# Side-chain substitutions in a nanobody against a Pseudomonas peptidase

A helical surface that mixes hydrophobic and charged side chains poses a double problem: a binder must cover the nonpolar groups without stripping water from charges it cannot pair. The site on this Pseudomonas peptidase is such a surface, with valine, isoleucine and methionine lying among glutamate, aspartate and lysine. The binder is a 121-residue nanobody, numbered sequentially along its chain rather than by an antibody scheme. All structures here are models, and every statement about binding is a prediction computed from them, not a measurement.

Target sequence, possibly a single domain of the protein: MPLTKPNQQLRRDLKAIASNVERSCVDLVKFAEKLSDADAIALMGLVGTLYEEADRLVGYADEIKVGRITRSKPE

Starting nanobody: QVQLVESGGGLVQAGGSLRLSCAASGFDIEKSYLRWYRQAPGKEREWVAAIVPRGIFAYYADSVKGRFTISRDNAKNTVYLQMNSLKPEDTAVYYCNVIVKVGRGEYDMYWGQGTQVTVSA

Predicted structure:
């Protein structure tokens, strides 16, 4: 089923936000080698949470693609 | 139960190559922070290479850049370290290391038992 333009745009936006979060996580992970073991573990906890949020956004984008989530007419 | 088992170490002449493997069980390596460390006799353990969670981005200590490559095979749940152009100063016990989620908001660090790499002149 073809997506309407608002839904195509929303899907792209959600994927872009998720990608930006993941890119930021890569930069954060690089700092782990400058940290103590305890601080590296704590950093990875924060990064793991961010990866989970990015996964949620991708999941919403996938639901838009198949029509389970739709953006209604803007008002 | 998290387990890490390294293999592939051995004796090799300078200029040679070895591939280390770290077989993981009890967790998913794709979402984990995967690292290799090494410790030479009389020295402190030093970081060698890492690969970020979920991606293909890898980075290396300056002393091994261009010679070593870290990789993973998610289907085999195994981390690799390809070591080329080996030098006597690469002689060390090599350890696989992971930081992995062990609970809600909890992460922990695990070490393998190590595998010996000896590079003869």
């Amino acid at each position: 089923m073809p997506l309407t333009k608002p839904n195509q745009q929303l899907r792209r936006d959600l994927k872009a936000i998720a990608s930006n979060v993941e890119r930021s996580c890569v930069d954060l992970v690089k700092f782990a080698e400058k940290l103590s073991d305890a601080d590296a573990i704590a950093l990875m906890g924060l990064v793991g949470t961010l990866y989970e949020e990015a996964d949620r956004l991708v999941g919403y984008a996938d639901e838009i693609k198949v029509g389970r989530i739709t953006r209604s007419k803007p008002e | 139960q998290v387990q890490l088992v390294e293999s592939g170490g051995g004796l090799v002449q300078a200029g040679g190559s070895l591939r280390l493997s770290c077989a993981a069980s009890g967790f998913d390596i794709e979402k984990s922070y995967l690292r290799w460390y090494r410790q030479a006799p009389g020295k402190e353990r030093e970081w060698v290479a890492a690969i970020v969670p979920r991606g293909i981005f890898a980075y290396y200590a300056d002393s091994v850049k261009g010679r070593f490559t870290i990789s993973r095979d998610n289907a085999k749940n195994t981390v690799y370290l390809q070591m080329n152009s080996l030098k006597p100063e690469d002689t060390a016990v090599y350890y696989c290391n992971v930081i992995v989620k062990v609970g809600r908001g909890e992460y922990d660090m695990y070490w393998g038992q190590g595998t010996q790499v000896t590079v003869s002149a």

In the starting model, the binder's CDR2 lies across target Val26, Val29, Lys30 and Tyr51, while CDR3 covers Ala40, Ile41 and Met44. Binder Tyr33, Arg35 and Tyr37 make polar contacts with target Glu33. Each round alters the best design so far and is compared with it.

## Round 1: D108F

Predicted affinity after D108F is essentially unchanged. Binder Asp108, in CDR3, only grazes target Ile41, and phenylalanine does the same. The ring finds no additional packing, and the substitution is not kept.

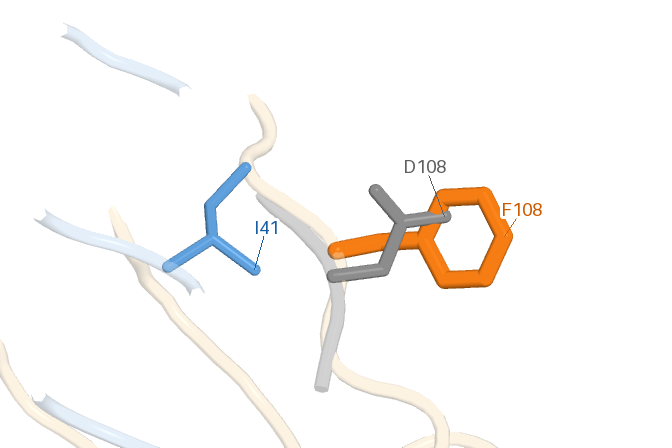
Close-up of D108F beside target Ile41, with the old side chain gray, the new one orange and target residues blue. In every panel, a dashed line is a polar contact in that particular model; the description keeps to bonds found in a majority of the models.

## Round 2: Y59F + I99V

The Y59F + I99V variant's predicted grip is looser than before. In CDR2, Tyr59 hydrogen-bonds to the backbone of target Val29 and packs against Lys30 and Glu33; in CDR3, Ile99 rests on target Ala40, Ile41 and Met44. The variant yields no reliable pose and is discarded. Either the missing hydroxyl or the shorter aliphatic chain could be responsible.

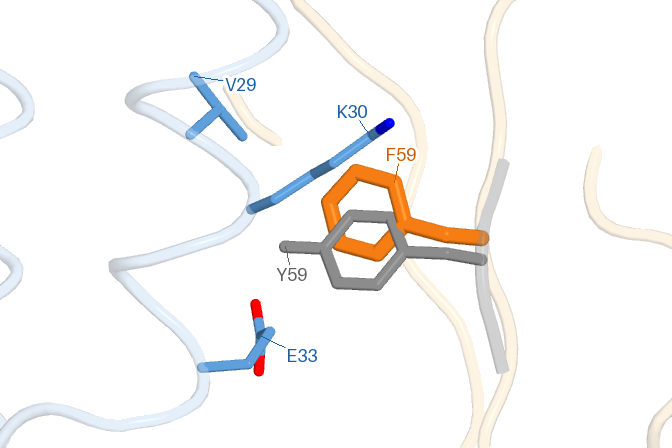
Close-up of Y59F with target Val29, Lys30 and Glu33.

## Round 3: R54I + Y59E + I99F

The R54I + Y59E + I99F variant is predicted to engage the target less strongly than the best design so far. Arg54 in CDR2 ordinarily packs on target Tyr51 and forms a salt bridge with Asp55, which isoleucine cannot do. Glu59 would bring negative charge near target Glu33, and Phe99 adds bulk. The model cannot place this variant with confidence, the possible causes remain entangled, and it is dropped.

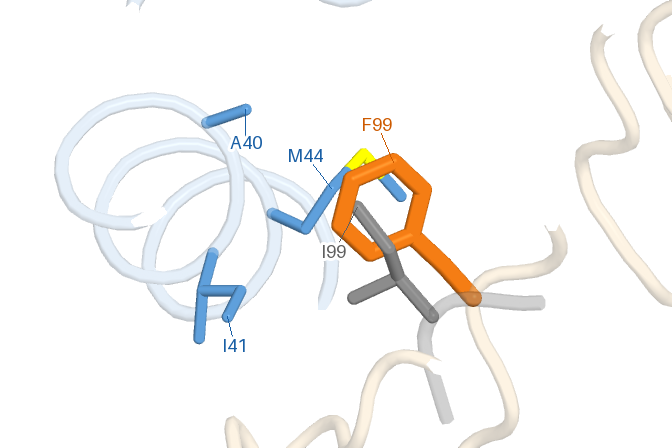
Close-up of I99F with target Ala40, Ile41 and Met44.

## Round 4: P53E + R54Y

In predicted binding, the P53E + R54Y variant is impaired. Binder Pro53 packs against target Val29 and Tyr51, and its backbone hydrogen-bonds to Tyr51. The pair trades a rigid residue and a cation for an acid and a neutral ring, plausibly a poor match for a region bearing target Glu52 and Asp55. No dependable pose emerges, and neither substitution is retained.

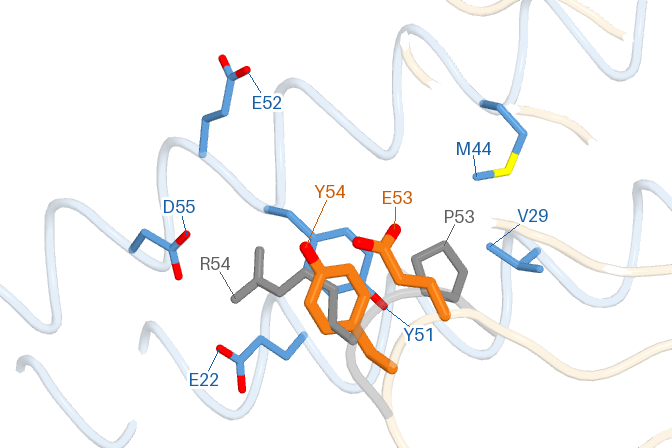
Close-up of R54Y and P53E with target residues including Val29, Tyr51, Glu52 and Asp55.

## Round 5: P53F

Computed affinity after P53F is reduced. Phenylalanine merely brushes target Tyr51 and preserves neither proline's packing on Val29 nor its backbone hydrogen bond. Binder Val52 also leaves target Val26, and Tyr107 leaves Met44. New contacts, including a salt bridge from framework Arg45 to target Asp37, do not compensate. The compact proline probably helps seat CDR2, and it stays.

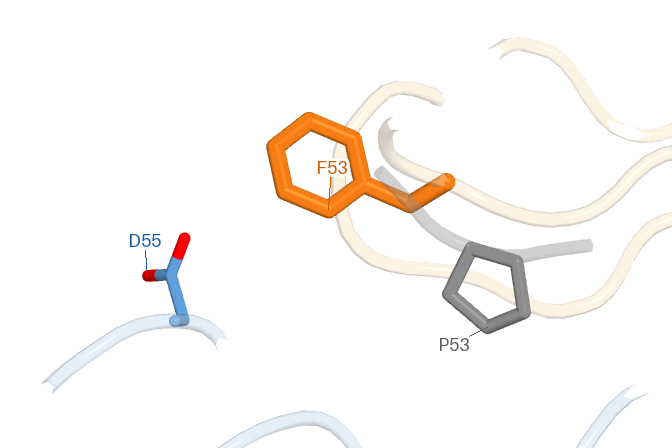
Close-up of P53F with target Asp55, the old binder superimposed on the new pose.

## Round 6: Y59K

The modelled grip of the Y59K variant is about as tight as before. Binder Lys59 gives up tyrosine's hydrogen bond to target Val29 and its packing on Glu33, keeping only marginal contact with Lys30. The contacts do not explain why this costs so little, although a positive charge near Glu33 might offset the loss. Tyr59 remains, but it is evidently not indispensable in this background.

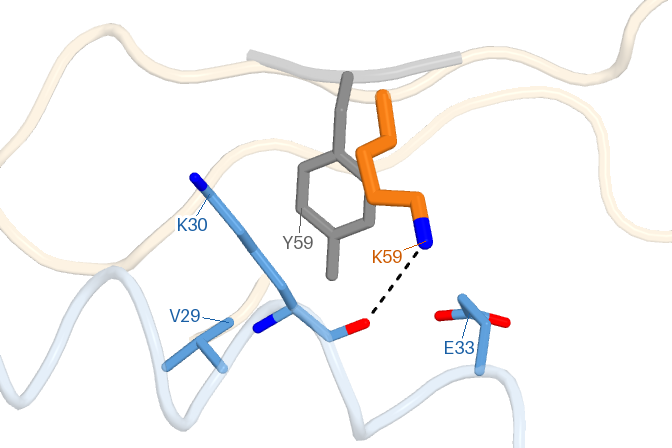
Close-up of Y59K with target Val29, Lys30 and Glu33.

## Round 7: R54N

The R54N variant is expected to engage the target less strongly than the best design so far, and no convincing pose is found. Asparagine is polar, but it lacks the charge that pairs Arg54 with target Asp55 and the long chain that lies against Tyr51. Made alone, this substitution suggests that losing arginine also contributed in rounds 3 and 4. Arg54 is kept.

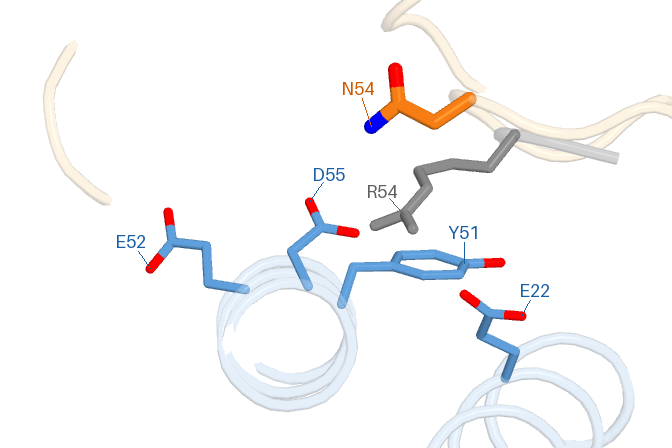
Close-up of R54N with target Glu22, Tyr51, Glu52 and Asp55.

## Round 8: F57Y

Predicted binding of the F57Y variant is improved. Binder Phe57 in CDR2 packs against target Val26 and Lys30; tyrosine preserves that packing and adds a hydrogen bond to Lys30. A lysine offers both a nonpolar stem and a polar tip, and tyrosine can serve both, which probably accounts for the gain. This becomes the best design so far.

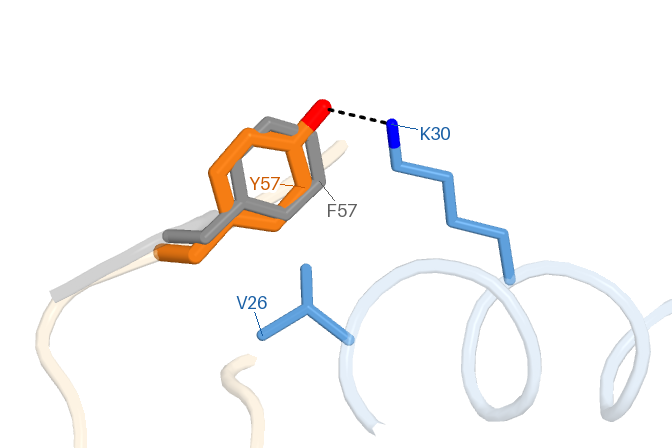
Close-up of F57Y with target Val26 and Lys30.

## Round 9: G103A

Modelled affinity after G103A is about the same. Neither glycine nor alanine makes lasting contact with the target from this CDR3 position, so the added methyl has nothing to pack against. Gly103 remains.

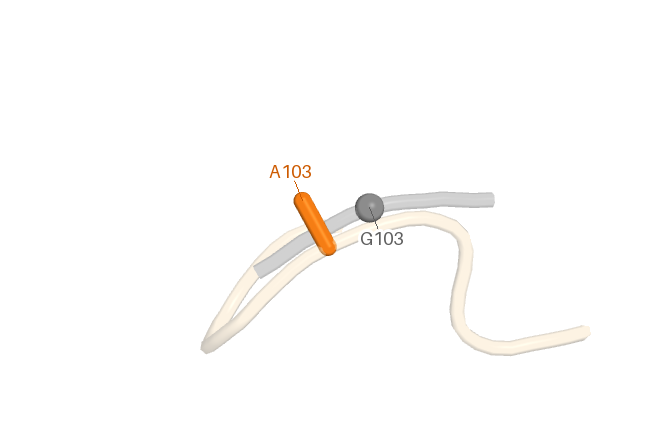
Close-up of G103A, with no target residue near enough to be drawn.

## Round 10: Y107F

The Y107F variant's computed grip is looser than before. Phenylalanine packs on target Met44 and Gly45 just as the CDR3 tyrosine does. The losses appear in CDR2, where Tyr57 parts from target Lys30 and Tyr59 loses its hydrogen bond to Val29. The Tyr107 hydroxyl may influence how the whole binder sits, though its local contacts do not show how. Tyr107 is retained.

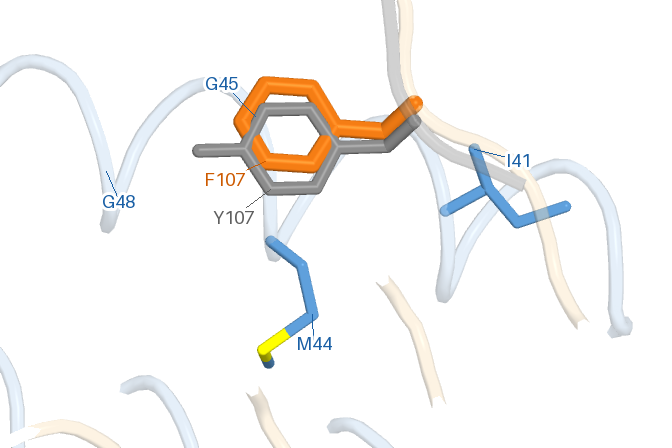
Close-up of Y107F with target Ile41, Met44, Gly45 and Gly48.

## Round 11: Y33F + Y57F + M109V

The Y33F + Y57F + M109V variant is predicted to engage the target far less strongly than the best design so far, and its pose shifts. In CDR1, Tyr33 had packed on target Val29, Ala32 and Met44 and hydrogen-bonded to Glu33; Phe33 instead meets Val29, Val47 and Tyr51. Binder Phe57 moves to target Lys15 and Ser19, while Val109 in CDR3 loses methionine's hold on Asp37 and Ile41. Shedding hydroxyls and reach together may let the binder slide. The set is discarded.

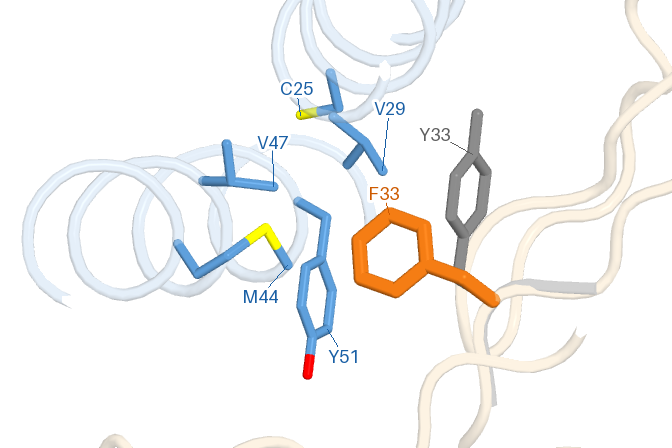
Close-up of Y33F with target residues including Val29, Val47 and Tyr51, the old binder superimposed on the new pose.

## Round 12: Y33L + G55L + D108G

In modelled binding, the Y33L + G55L + D108G variant is improved. Binder Leu33 keeps the packing on target Val29 and Met44 but gives up Ala32 and the hydrogen bond to Glu33. Leu55 brings CDR2 into light contact with target Glu22 and Val26 where glycine had no steady partner, and Gly108 still only skims Ile41. Elsewhere, binder Pro53 gains target Met44, and Tyr59 gains a hydrogen bond to Glu33.

No substitution can be credited separately, but the Tyr33 hydroxyl is dispensable in this combination. All three are carried forward.

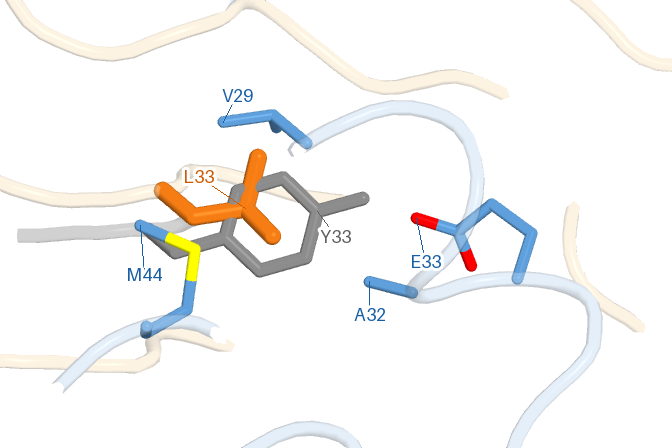
Close-up of Y33L with target Val29, Ala32, Glu33 and Met44.

## Round 13: E30Y + K31R + R104P

Expected affinity after E30Y + K31R + R104P is essentially unchanged. Binder positions 30 in CDR1 and 104 in CDR3 have no stable target contact before or after. Arg31 forms a salt bridge with target Asp55 that Lys31 did not, yet no net benefit follows, and the set is not adopted.

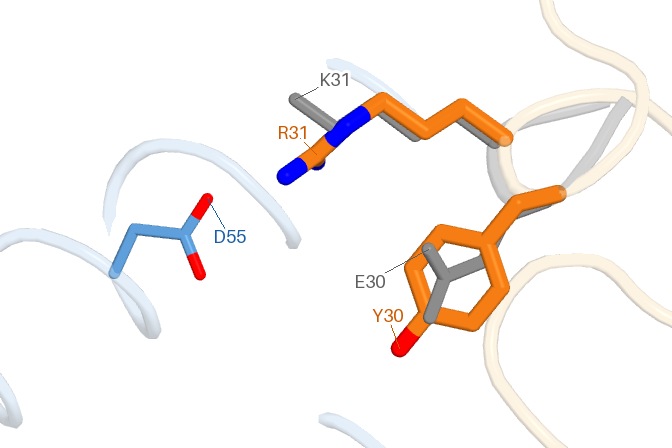
Close-up of K31R and E30Y with target Asp55.

## Round 14: K31R

The predicted grip of the K31R variant is no tighter or looser than before. The salt bridge to target Asp55 reappears, so the other substitutions of round 13 are unlikely to have masked a gain. An ion pair must repay the cost of desolvating its charges, and Asp55 already has binder Arg54 as a partner, which may explain the small return. Lys31 stays.

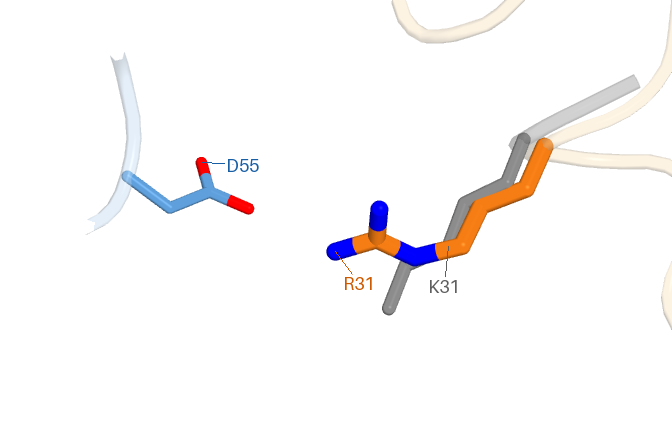
Close-up of K31R with target Asp55.

## Round 15: K31R + S32A

The K31R + S32A variant is computed to engage the target about as strongly as the best design so far. This time Arg31 makes no persistent contact, nor does its CDR1 neighbour as either serine or alanine, and binder Pro53 loses target Val29. The Arg31 salt bridge thus comes and goes with little consequence. Neither substitution is kept.

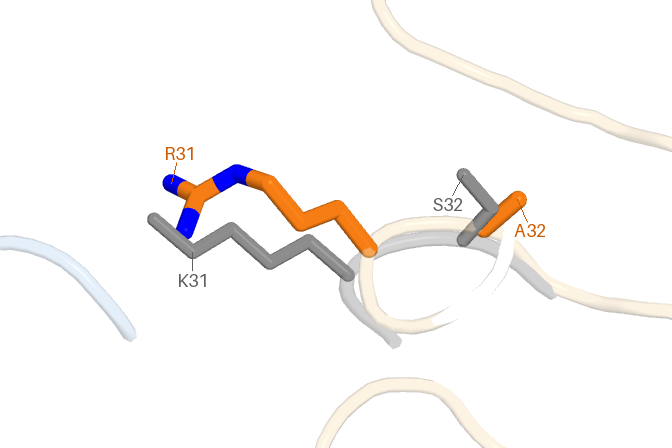
Close-up of K31R and S32A, with no target residue within drawing range.

## Round 16: Y57F + Y59L

Predicted binding of the Y57F + Y59L variant is severely impaired, and the model settles on no trustworthy pose. The pair removes the hydroxyl that binder Tyr57 offers target Lys30, along with the ring and hydroxyl of Tyr59, which by now hydrogen-bonds to Glu33 as well as Val29. Purely nonpolar side chains probably suit this charged stretch poorly, although the two effects cannot be separated. Both tyrosines remain.

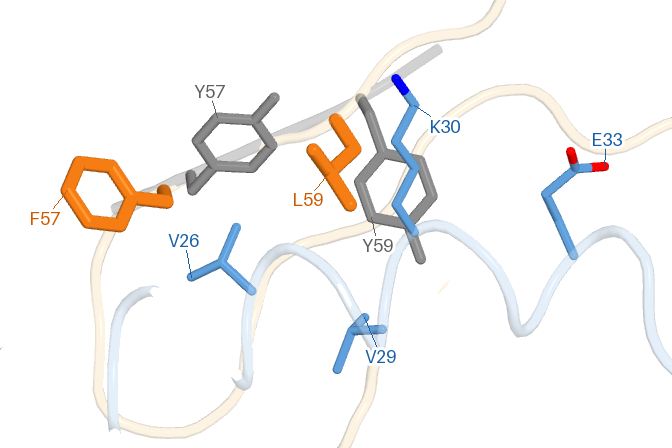
Close-up of Y59L and Y57F with target Val26, Val29, Lys30 and Glu33.

## Round 17: I56D + A58T

Computed affinity after I56D + A58T is improved. Neither CDR2 position holds a steady contact with the target before or after, so the effect appears indirect. Binder Leu55 now packs on target Cys25, and Lys31 lies against Tyr51 and pairs with Asp55. Meanwhile, binder Leu33 and Pro53 leave target Val29, and Pro53 also leaves Met44. The more polar pair may favor a different seating of the loop. Both substitutions join the best design so far.

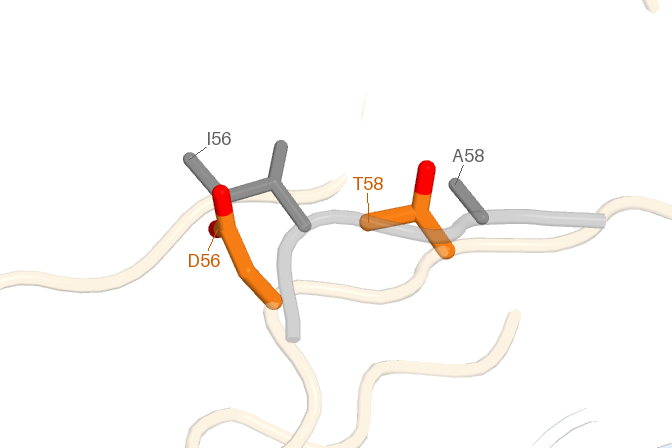
Close-up of I56D and A58T, with no target residue close enough to appear.

## Round 18: V52L + R54S + Y59F

The V52L + R54S + Y59F variant's expected grip is far looser than before, with no credible pose. Leucine enlarges binder Val52 where it meets target Val29. Serine cannot replace Arg54, which now bridges to target Glu22 as well as Asp55, and Phe59 lacks the hydroxyl for hydrogen bonding. Round 7 makes the loss of arginine a likely contributor, though not necessarily the only one. The variant is dropped.

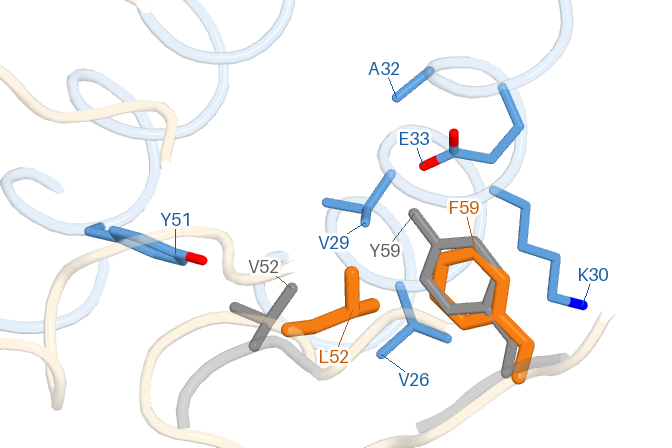
Close-up of Y59F and V52L with target residues including Val29, Lys30 and Glu33, the variant superimposed on the earlier design's pose.

## Round 19: L55I + I99F + Y107W

The L55I + I99F + Y107W variant is predicted to engage the target far less strongly than the best design so far. Binder Leu55 has come to pack on target Glu22, Cys25, Val26, Val29 and Tyr51, whereas isoleucine, branched closer to the backbone, retains only Glu22. Phe99 keeps the partners of Ile99, and Trp107 adds target Gly48 to Met44 and Gly45.

Binder Lys31 and Val52 lose their contacts, despite hydrogen bonds gained from Arg54 to the target Tyr51 backbone and from Tyr57 to Lys30. Lost packing at position 55 is a plausible cause, but the larger CDR3 rings may also unseat the binder. None is kept.

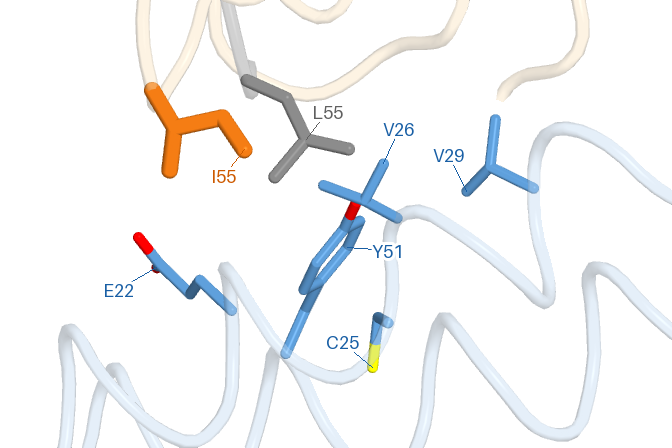
Close-up of L55I with target Glu22, Cys25, Val26, Val29 and Tyr51.

## What the target wants from a binder

The best design overall is that of round 17, carrying Y33L + G55L + I56D + F57Y + A58T + D108G. It is predicted to bind far better than the starting nanobody, and its interface is modelled with confidence.

Final nanobody: QVQLVESGGGLVQAGGSLRLSCAASGFDIEKSLLRWYRQAPGKEREWVAAIVPRLDYTYYADSVKGRFTISRDNAKNTVYLQMNSLKPEDTAVYYCNVIVKVGRGEYGMYWGQGTQVTVSA

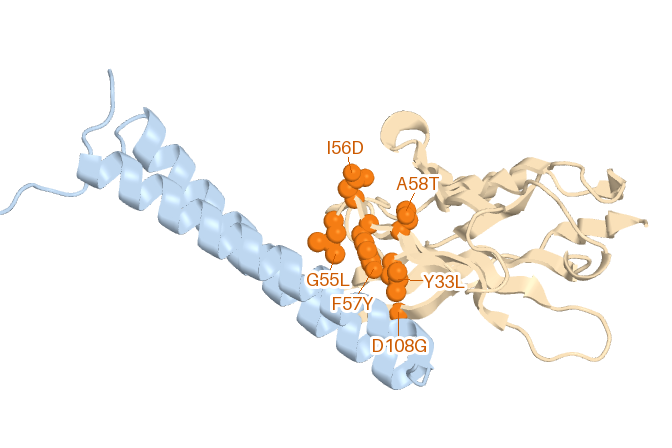
The whole final complex, with the target pale blue, the binder pale orange and side chains that differ from the start shown as orange spheres.

The predictions favor well-fitted nonpolar cover for the target's hydrophobic patches. Binder Leu55 and Val52 serve the region around target Val29, while Leu33, Ile99, Tyr107 and Met109 cover the stretch containing Ile41 and Met44. Pro53 is preferred over phenylalanine, and tyrosine over phenylalanine at 107.

The charged groups favor complementary partners, with the clearest evidence for a long cation at binder position 54, between target Glu22 and Asp55. Binder Lys31 also pairs with target Asp55, Lys101 with Glu52 and Arg35 with Glu33, beside framework Tyr37 and Trp47; of these, only Lys31 was varied. Near target Lys30 and Glu33, tyrosines at 57 and 59 offer both packing and polarity, although Tyr57's hydrogen bond is absent from the final model and lysine was tolerated at 59 earlier. The polar Asp56 and Thr58 are favored as a pair, apparently through their effect on the loop.

The predictions argue against removing the charge at 54, stripping the hydroxyls from these tyrosines, or assuming that a larger ring or an additional salt bridge will strengthen binding.